# Designing a minibinder against an Imm1 family immunity protein

The target is an Imm1 family immunity protein from Allokutzneria.

Target sequence: MIVVTALMLNKPYFADSLDEAEALIDDVLSGNYWQNMTKLYMADRRAVDGFYPEHQFGLGTDRYGRFAAAHYVTDSGDGMVRQSLNPAPPADAPRIICDAESEIFFPASAVISHAAAKEAAMEYCRTGALPTNLIWQPCYWC

Starting binder: MINLRKALREVLREMGLEDISLFDFEILMSLVRKLYKEKKENGEGELSEEEIRRIIEEYMRENPERFPFAF

Predicted complex (target, then binder):
Amino acid sequence: MIVVTALMLNKPYFADSLDEAEALIDDVLSGNYWQNMTKLYMADRRAVDGFYPEHQFGLGTDRYGRFAAAHYVTDSGDGMVRQSLNPAPPADAPRIICDAESEIFFPASAVISHAAAKEAAMEYCRTGALPTNLIWQPCYWC
Amino acid sequence: MINLRKALREVLREMGLEDISLFDFEILMSLVRKLYKEKKENGEGELSEEEIRRIIEEYMRENPERFPFAF
């Protein structure tokens, strides 16, 4: 059974199916939660008190919901902390927040389309692993 | 490359605090990131386990209702 916990502006939302996860992801990508990166945790139960999936997928958007950026981290394996890489970023790429509390932003080179970000987020929800549709670069802030 | 989440989990485990809530963990992550960013910008070297410990201890001190038995 797949359960996705989403921290959207630091409030927990839960999806007990991929259809419910898709609805949360679409809501995030509309720009309603641009003020902080949304954090996704895929597991076999809700990620609440005393339970931490070893992996996290991050999904950021600009305030108009036109662009996105992705983040992936895991505590296991090679420990690689990654953010999306766009080899041809928009010249006017918006600033996308990675961590509002520390005032960390994604670099312009991390800014990708909504379609690519949605595909990656849905793959994470299915697998818990690094999505394969994106090119990835190191993330030095997470 | 630094995996700050792994570093925070290791220090929490050493302190016997691996059962804190997801919310407290993510707040601690933001505080750890903030110090790491500050050190990188000031050229002050890498974030140490002792510095992470102090962040955790101060957070617990500032939120005693959430950690009634810690300090």
């Amino acid at each position: 059974m797949i359960v996705v916990t989403a921290l959207m502006l630091n409030k927990p939302y839960f999806a007990d199916s991929l259809d419910e996860a898709e609805a949360l992801i679409d809501d995030v990508l509309s720009g309603n939660y641009w003020q902080n990166m949304t954090k996704l945790y895929m597991a076999d139960r809700r990620a609440v008190d005393g339970f931490y999936p070893e992996h996290q997928f991050g999904l950021g958007t600009d305030r108009y919901g036109r662009f996105a950026a992705a983040h992936y981290v895991t505590d296991s394996g090679d420990g690689m902390v990654r953010q999306s890489l766009n080899p041809a970023p928009p010249a006017d790429a918006p600033r996308i927040i990675c961590d509002a509390e520390s005032e960390i932003f994604f670099p312009a080179s991390a800014v990708i389309s909504h379609a690519a970000a949605k595909e990656a987020a849905m793959e994470y929800c299915r697998t818990g692993a690094l999505p394969t549709n994106l090119i990835w670069q190191p993330c030095y802030w997470c | 490359m630094i995996n700050l989440r792994k570093a925070l989990r290791e220090v929490l485990r050493e302190m016997g605090l691996e059962d804190i809530s997801l919310f407290d963990f993510e707040i601690l992550m933001s505080l750890v990131r903030k110090l790491y960013k500050e050190k990188k910008e000031n050229g002050e070297g890498e974030l140490s386990e002792e510095e992470i410990r102090r962040i955790i201890e101060e957070y617990m001190r500032e939120n005693p209702e959430r950690f009634p038995f810690a300090f």

Every structure and binding outcome here is predicted by computation, and none is measured.

## The binder's central loop and second helix

What happens with aspartate in place of Glu18 and isoleucine in place of Asp19, binder loop residues that only graze target Gly50 and Tyr52? Predicted binding is about the same, so the starting design remains the incumbent, the best so far and the base for the next variant. Both new side chains stay at the fringe, which may explain the tolerance.

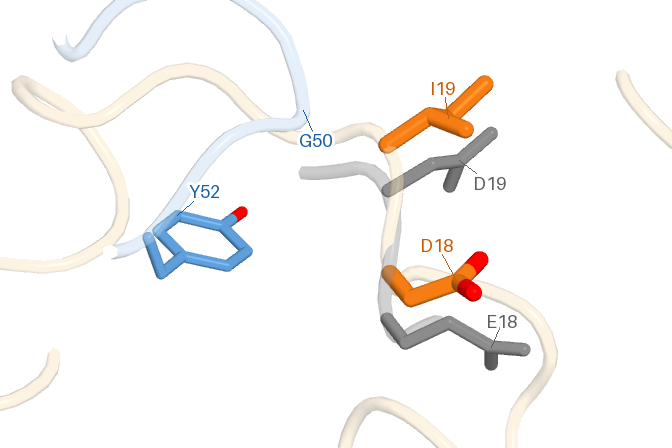
Isoleucine at 19 and aspartate at 18 near target Gly50 and Tyr52, with old side chains gray, new ones orange and target residues blue. Only one of the repeated predictions is pictured each time, with dashes for its possible hydrogen bonds; the discussion ignores those that don't recur across predictions.

What about alanine in place of Ser21, whose backbone hydrogen-bonds to target Tyr52, and arginine in place of Tyr36, which brushes target Tyr140 and Trp141? This variant outperforms in silico and becomes the incumbent. Ala21 merely skims target Asp49, and Arg36 skims target Tyr140 and Cys142, so the contacts do not explain the gain.

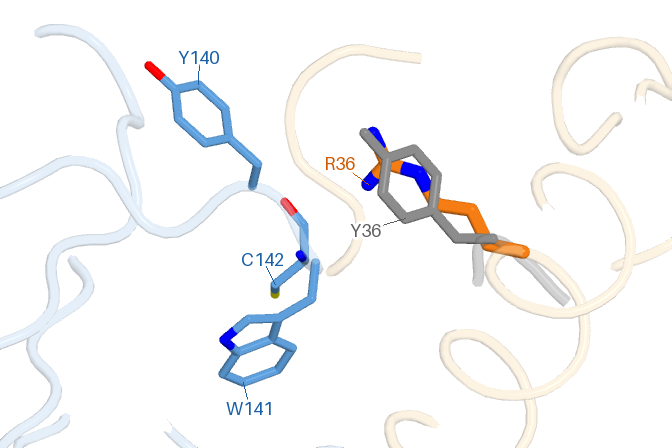
Arginine in place of Tyr36, near target Tyr140, Trp141 and Cys142.

How does the binder fare with leucine in place of Phe25, which rests on target Tyr52, and glutamate in place of Arg33, which salt-bridges to target Asp99 and touches Ile104? The pair is predicted to be harmless but is not kept. Leu25 still meets Tyr52, while Glu33 lies against target Ile104, Trp141 and Cys142. These contacts and a new salt bridge from binder Lys34 to target Glu101 may offset the lost one.

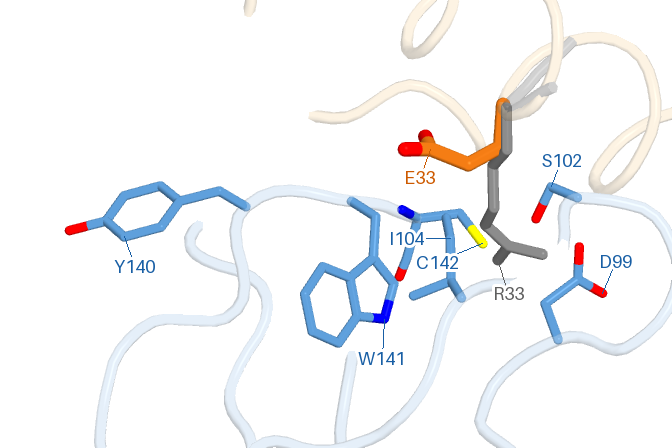
Glutamate in place of Arg33, with target Asp99, Ile104, Trp141 and Cys142.

Binder Glu26 lies against target Leu7 and Lys39 and hydrogen-bonds to Tyr41 and Gln56. What follows from tyrosine in place of Glu26, with glutamine in place of the salt-bridging Arg33? Predicted binding is weaker. Tyr26 bonds instead to target Asn10, Asn36 and Lys39, and neutral Gln33 loses the bridge to target Asp99. The new partners probably fail to repay the old ones.

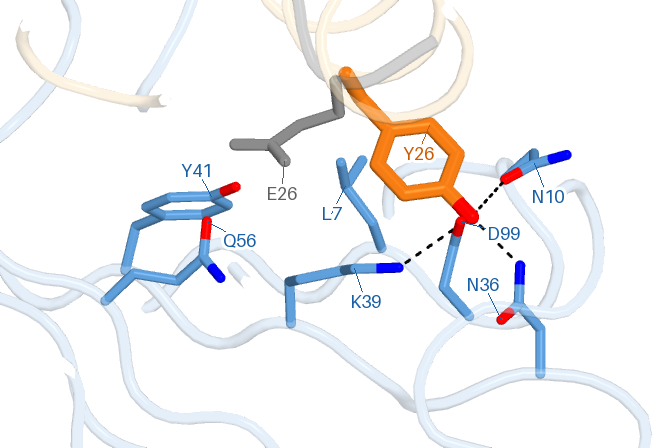
Tyrosine in place of Glu26, among target Asn10, Asn36, Lys39 and Tyr41.

## Where the two helices meet the target

What comes of phenylalanine in place of Arg5, which leans on target Val73 from the first helix, and lysine in place of Arg36, at the edge of target Tyr140 and Cys142? The variant underperforms badly in silico. No reliable bound arrangement emerges, so there are no contacts to say which swap is responsible.

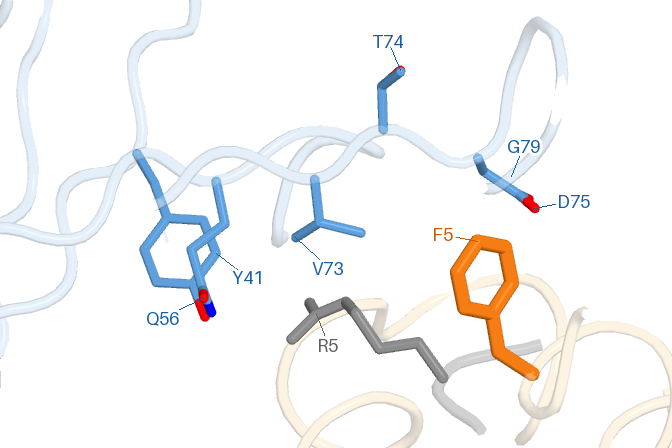
Phenylalanine in place of Arg5, near target Gln56 and Val73.

Binder Ser30 hydrogen-bonds to target Asp99 and touches Glu101. How does asparagine in place of Ser30 do, alongside phenylalanine in place of the peripheral Arg36? Together they are predicted to impair binding. Asn30 bonds to Glu101 instead, and Phe36 settles on target Trp141. Losing the bond to Asp99 is one plausible cost.

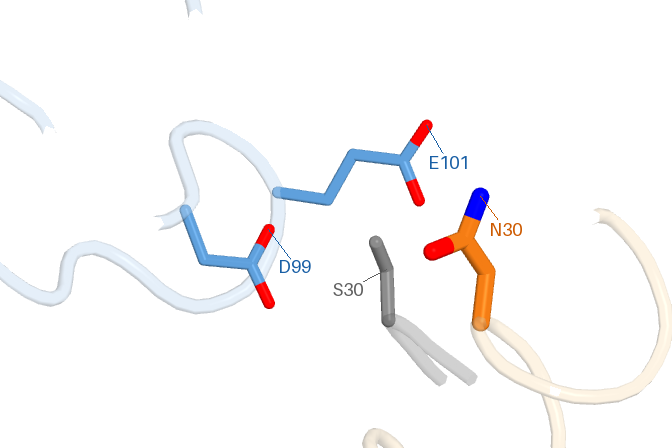
Asparagine in place of Ser30, beside target Asp99 and Glu101.

What is the effect of methionine in place of Arg5 and asparagine in place of Lys34, which contact target Val73 and Ser102 respectively? This is expected to be a weaker binder. Met5 keeps Val73 and adds target His55, but Asn34 hardly reaches Ser102. Removing positive charges from a binder facing an acidic surface may contribute.

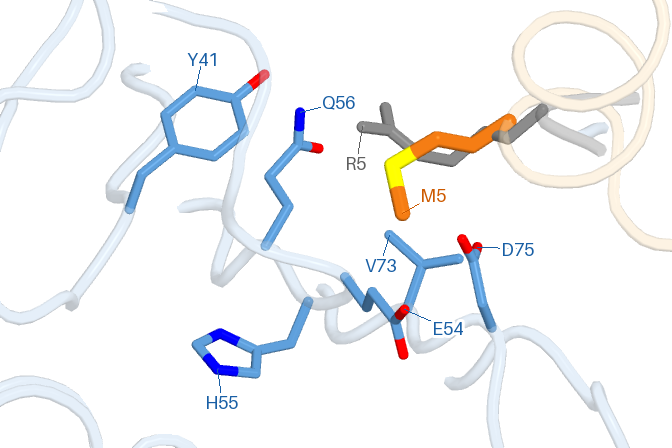
Methionine in place of Arg5, near target His55 and Val73.

What if the binder carries aspartate in place of Glu26, hydrogen-bonded to target Tyr41 and Gln56, and alanine in place of Ser30, hydrogen-bonded to target Asp99? Predicted binding is far weaker, and the complex cannot be modelled with confidence. Aspartate shortens the reach and alanine removes a hydroxyl, but this variant cannot separate their effects.

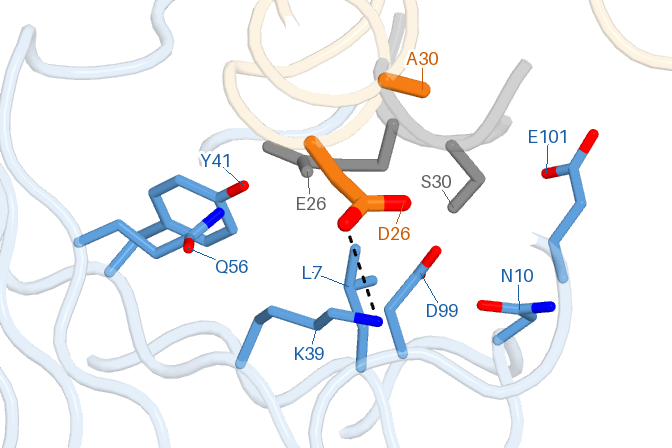
Aspartate at 26 and alanine at 30, with target Lys39, Tyr41, Gln56 and Asp99.

How about arginine in place of Met29, which has no steady target partner, and glutamine in place of Arg33, the partner of target Asp99? The pair is predicted to be very harmful, leaving the binder's placement uncertain. Glu33 gave up the same salt bridge in a harmless variant, so suspicion falls partly on putting a charge at position 29.

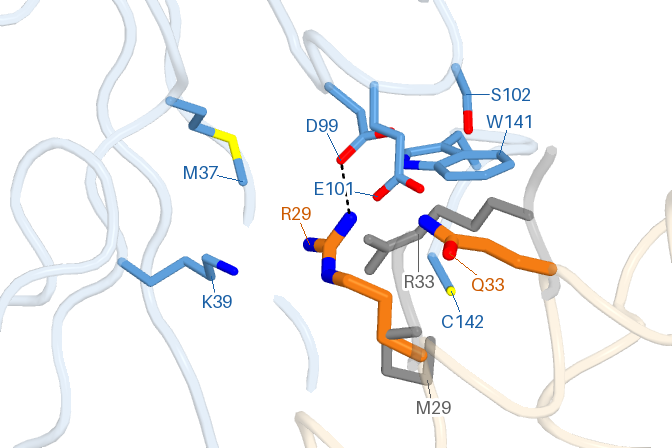
Arginine at 29 and glutamine at 33, with target Met37, Lys39 and Asp99.

What results from histidine in place of Met1, which makes no lasting target contact, and phenylalanine in place of Arg5, against target Val73? The swaps are predicted to improve binding, and both enter the incumbent. His1 meets target Tyr140, while Phe5 spreads across target Glu54, His55, Gln56 and Val73. A flat ring plausibly suits this patch of mostly strand residues. The earlier setback with Phe5 therefore seems tied to its context, which included Lys36 and lacked His1.

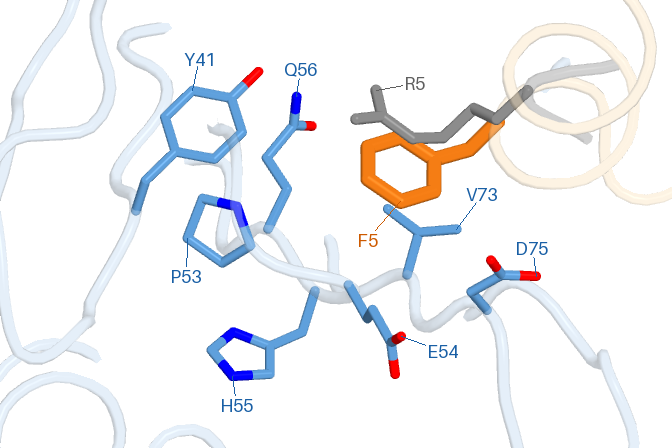
Phenylalanine in place of Arg5, with target Glu54, His55, Gln56 and Val73.

Binder Leu22 nestles against target Leu7, Tyr41 and Ala47. What happens with methionine in place of Leu22 and leucine in place of Glu26, the bonding partner of target Tyr41 and Gln56? The variant is expected to be a much weaker binder and yields no trustworthy complex. Leucine's side chain cannot make those hydrogen bonds, and flexible methionine may also fit less snugly.

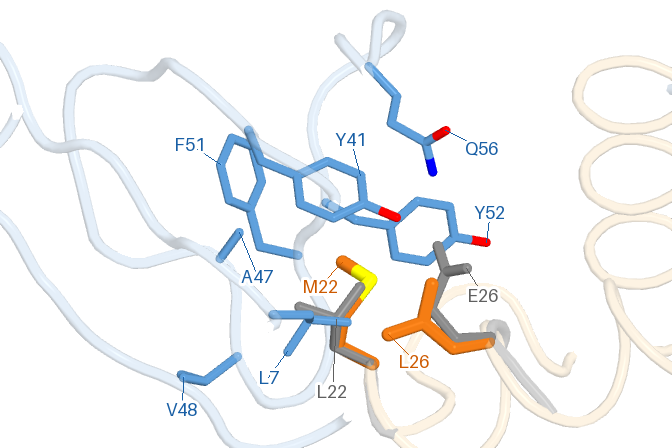
Methionine at 22 and leucine at 26, laid onto the earlier design's pose near target Leu7, Tyr41 and Gln56.

## The target's Asp75 loop, strands and Asp99 loop

Binder Asn3 hydrogen-bonds to the backbone of target Thr74 and Gly79 and touches Val81. How does glutamine in place of Asn3 fare, with aspartate in place of Lys6, which lies on target Asp75? Predicted binding is much weaker. Gln3 loses the Thr74 bond, and Asp6 makes only glancing contact. Repulsion between Asp6 and Asp75 likely compounds a poorer fit of the longer amide.

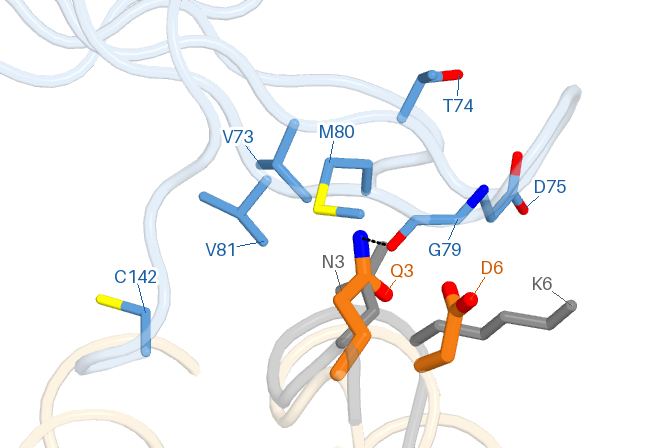
Glutamine at 3 and aspartate at 6, beside target Thr74, Asp75 and Gly79.

Binder Arg9 salt-bridges to target Asp75 and lies along Tyr52 and Glu54. What about tyrosine in place of Arg9, plus tryptophan in place of Glu26, which bonds to target Tyr41 and Gln56? The variant underperforms severely in silico, with no dependable placement. Bulky rings are probably poor substitutes at one or both of these charged positions.

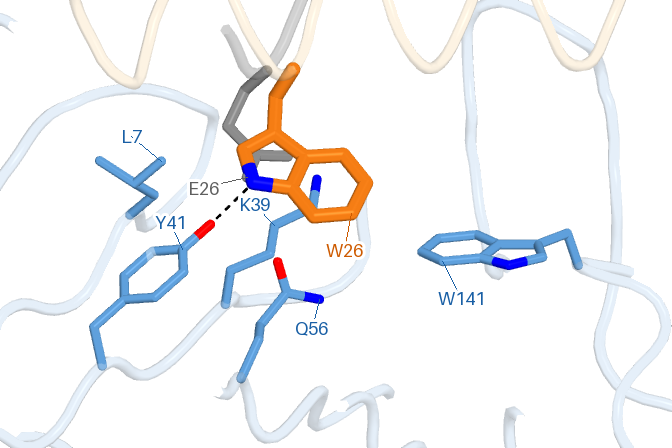
Tryptophan in place of Glu26, near target Leu7, Lys39, Tyr41 and Gln56.

What follows from tyrosine in place of Lys6 and leucine in place of Arg9, both neighbours of target Asp75? The swaps are predicted to be harmful. Tyr6 still touches Asp75, but Leu9 retains only target Tyr52. The salt bridge is gone, and the decline suggests that this loop prefers positive partners.

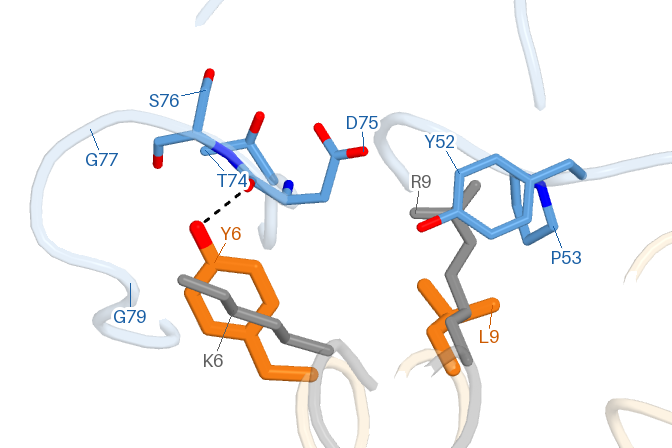
Tyrosine at 6 and leucine at 9, with target Tyr52 and Asp75.

How does the design respond to serine in place of Phe25, now without a steady target contact, and lysine in place of Arg33, which engages target Asp99 and Ile104? The pair is predicted to impair binding sharply, and no credible complex forms. Lysine keeps the charge but lacks arginine's forked tip, while losing the ring may loosen the binder's own fold.

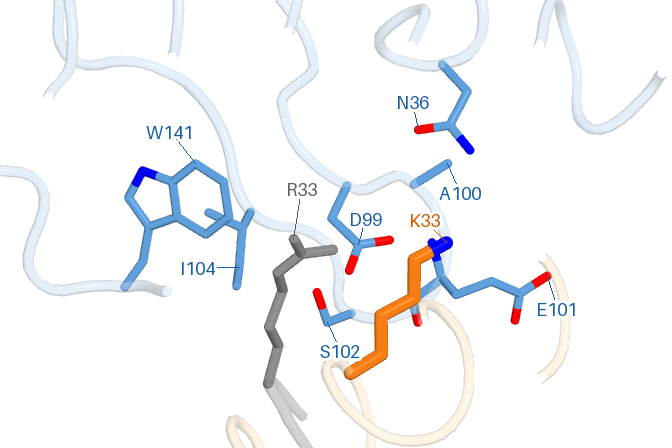
Lysine in place of Arg33, laid onto the earlier design's pose near target Asp99 and Ile104.

What comes of isoleucine in place of Asn3, bonded to target Thr74 and Gly79, and asparagine in place of Ser30, bonded to target Asp99? A far weaker binder is expected. Ile3 touches target Gly79 and Val81 without hydrogen bonding, and Asn30 again switches to target Glu101. Simple contact apparently cannot replace the original bonds.

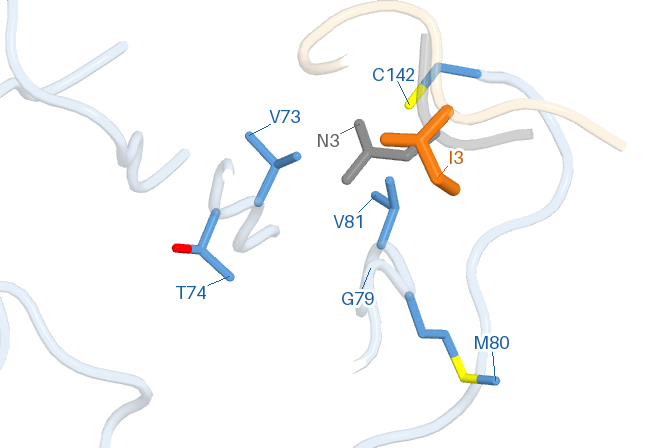
Isoleucine in place of Asn3, near target Thr74, Gly79 and Val81.

What happens with arginine in place of Lys6, on target Asp75, and aspartate in place of Glu26, bonded to target Tyr41 and Gln56? Predicted binding is stronger, making this the incumbent. Arg6 hydrogen-bonds to the backbone of target Asp75, Ser76 and Gly77, while Asp26 trades the old bonds for a salt bridge to target Lys39. Either could drive the gain, and Ala30 now looks the likelier problem in the earlier Asp26 variant.

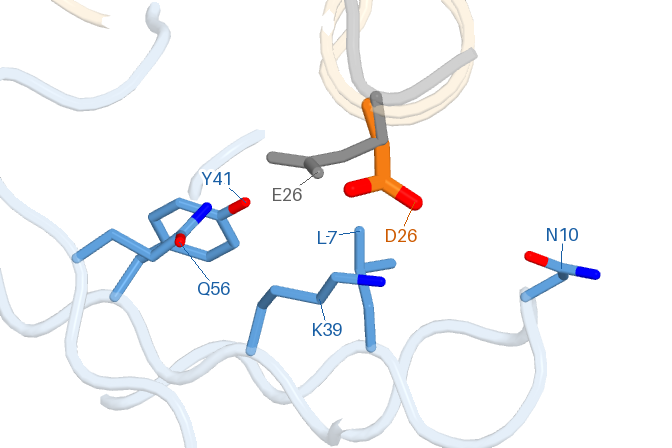
Aspartate in place of Glu26, with target Leu7, Lys39, Tyr41 and Gln56.

What is the effect of lysine in place of Asn3, bonded to target Thr74 and Gly79, and tryptophan in place of Leu4, which touches target Cys142? The variant underperforms by a wide margin in silico. Lys3 lies on target Asp78 and Gly79 without those bonds, Trp4 finds no steady partner, and binder Arg6 loses its bond to target Ser76. A looser hold on this loop is the likely cause.

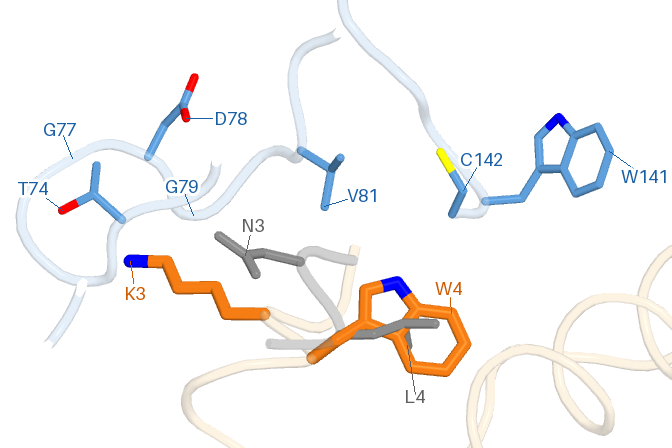
Lysine at 3 and tryptophan at 4, with target Asp78, Gly79 and Cys142.

How about lysine in place of Arg6, which bonds to the target's Asp75 loop, and alanine in place of Ser30, which bonds to target Asp99? The pair is predicted to be highly harmful, with no reliable bound structure. Lys6 served in earlier incumbents, so the missing serine hydroxyl is the stronger suspect, though that swap is never tested alone.

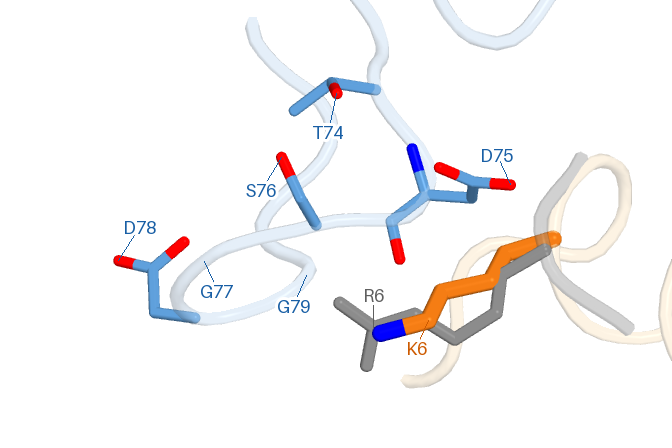
Lysine in place of Arg6, laid onto the earlier design's pose near target Asp75, Ser76 and Gly77.

## The whole interface

The best design carries His1, Phe5, Arg6, Ala21, Asp26 and Arg36. Its interface is confidently modelled, and it far outperforms the start in silico.

Final binder: HINLFRALREVLREMGLEDIALFDFDILMSLVRKLRKEKKENGEGELSEEEIRRIIEEYMRENPERFPFAF

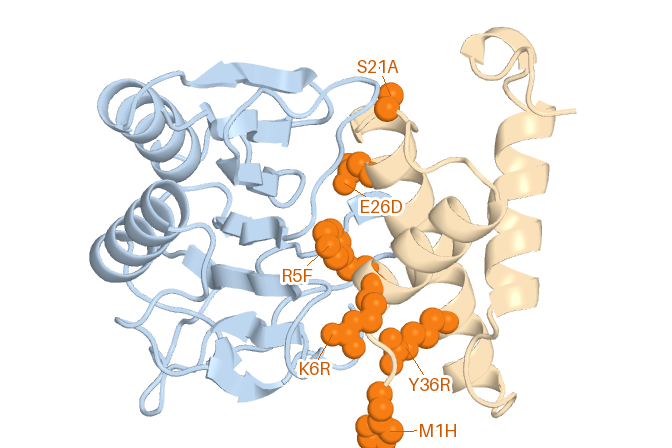
The final complex, with the target pale blue, the binder pale orange and side chains that differ from the start as orange spheres.

Around the binder's first helix, the predictions favor asparagine at 3 to bond with the backbone of target Thr74 and Gly79, an aromatic ring at 5 over target His55 and Val73, and arginines at 6 and 9 around target Asp75.

On the second helix, they favor leucine at 22 against target Leu7 and Tyr41, an acid at 26 beside target Lys39, and a small hydroxyl at 30 for target Asp99. Arginine at 33 also pairs with Asp99, although one variant tolerates glutamate there. Binder positions 18 and 19 appear permissive.

Because the swaps come in pairs, these preferences are inferences. The predictions argue against replacing Asn3 or Ser30, putting a hydrophobic or aromatic side chain at 26, or facing target Asp75 with acidic or uncharged residues at 6 and 9.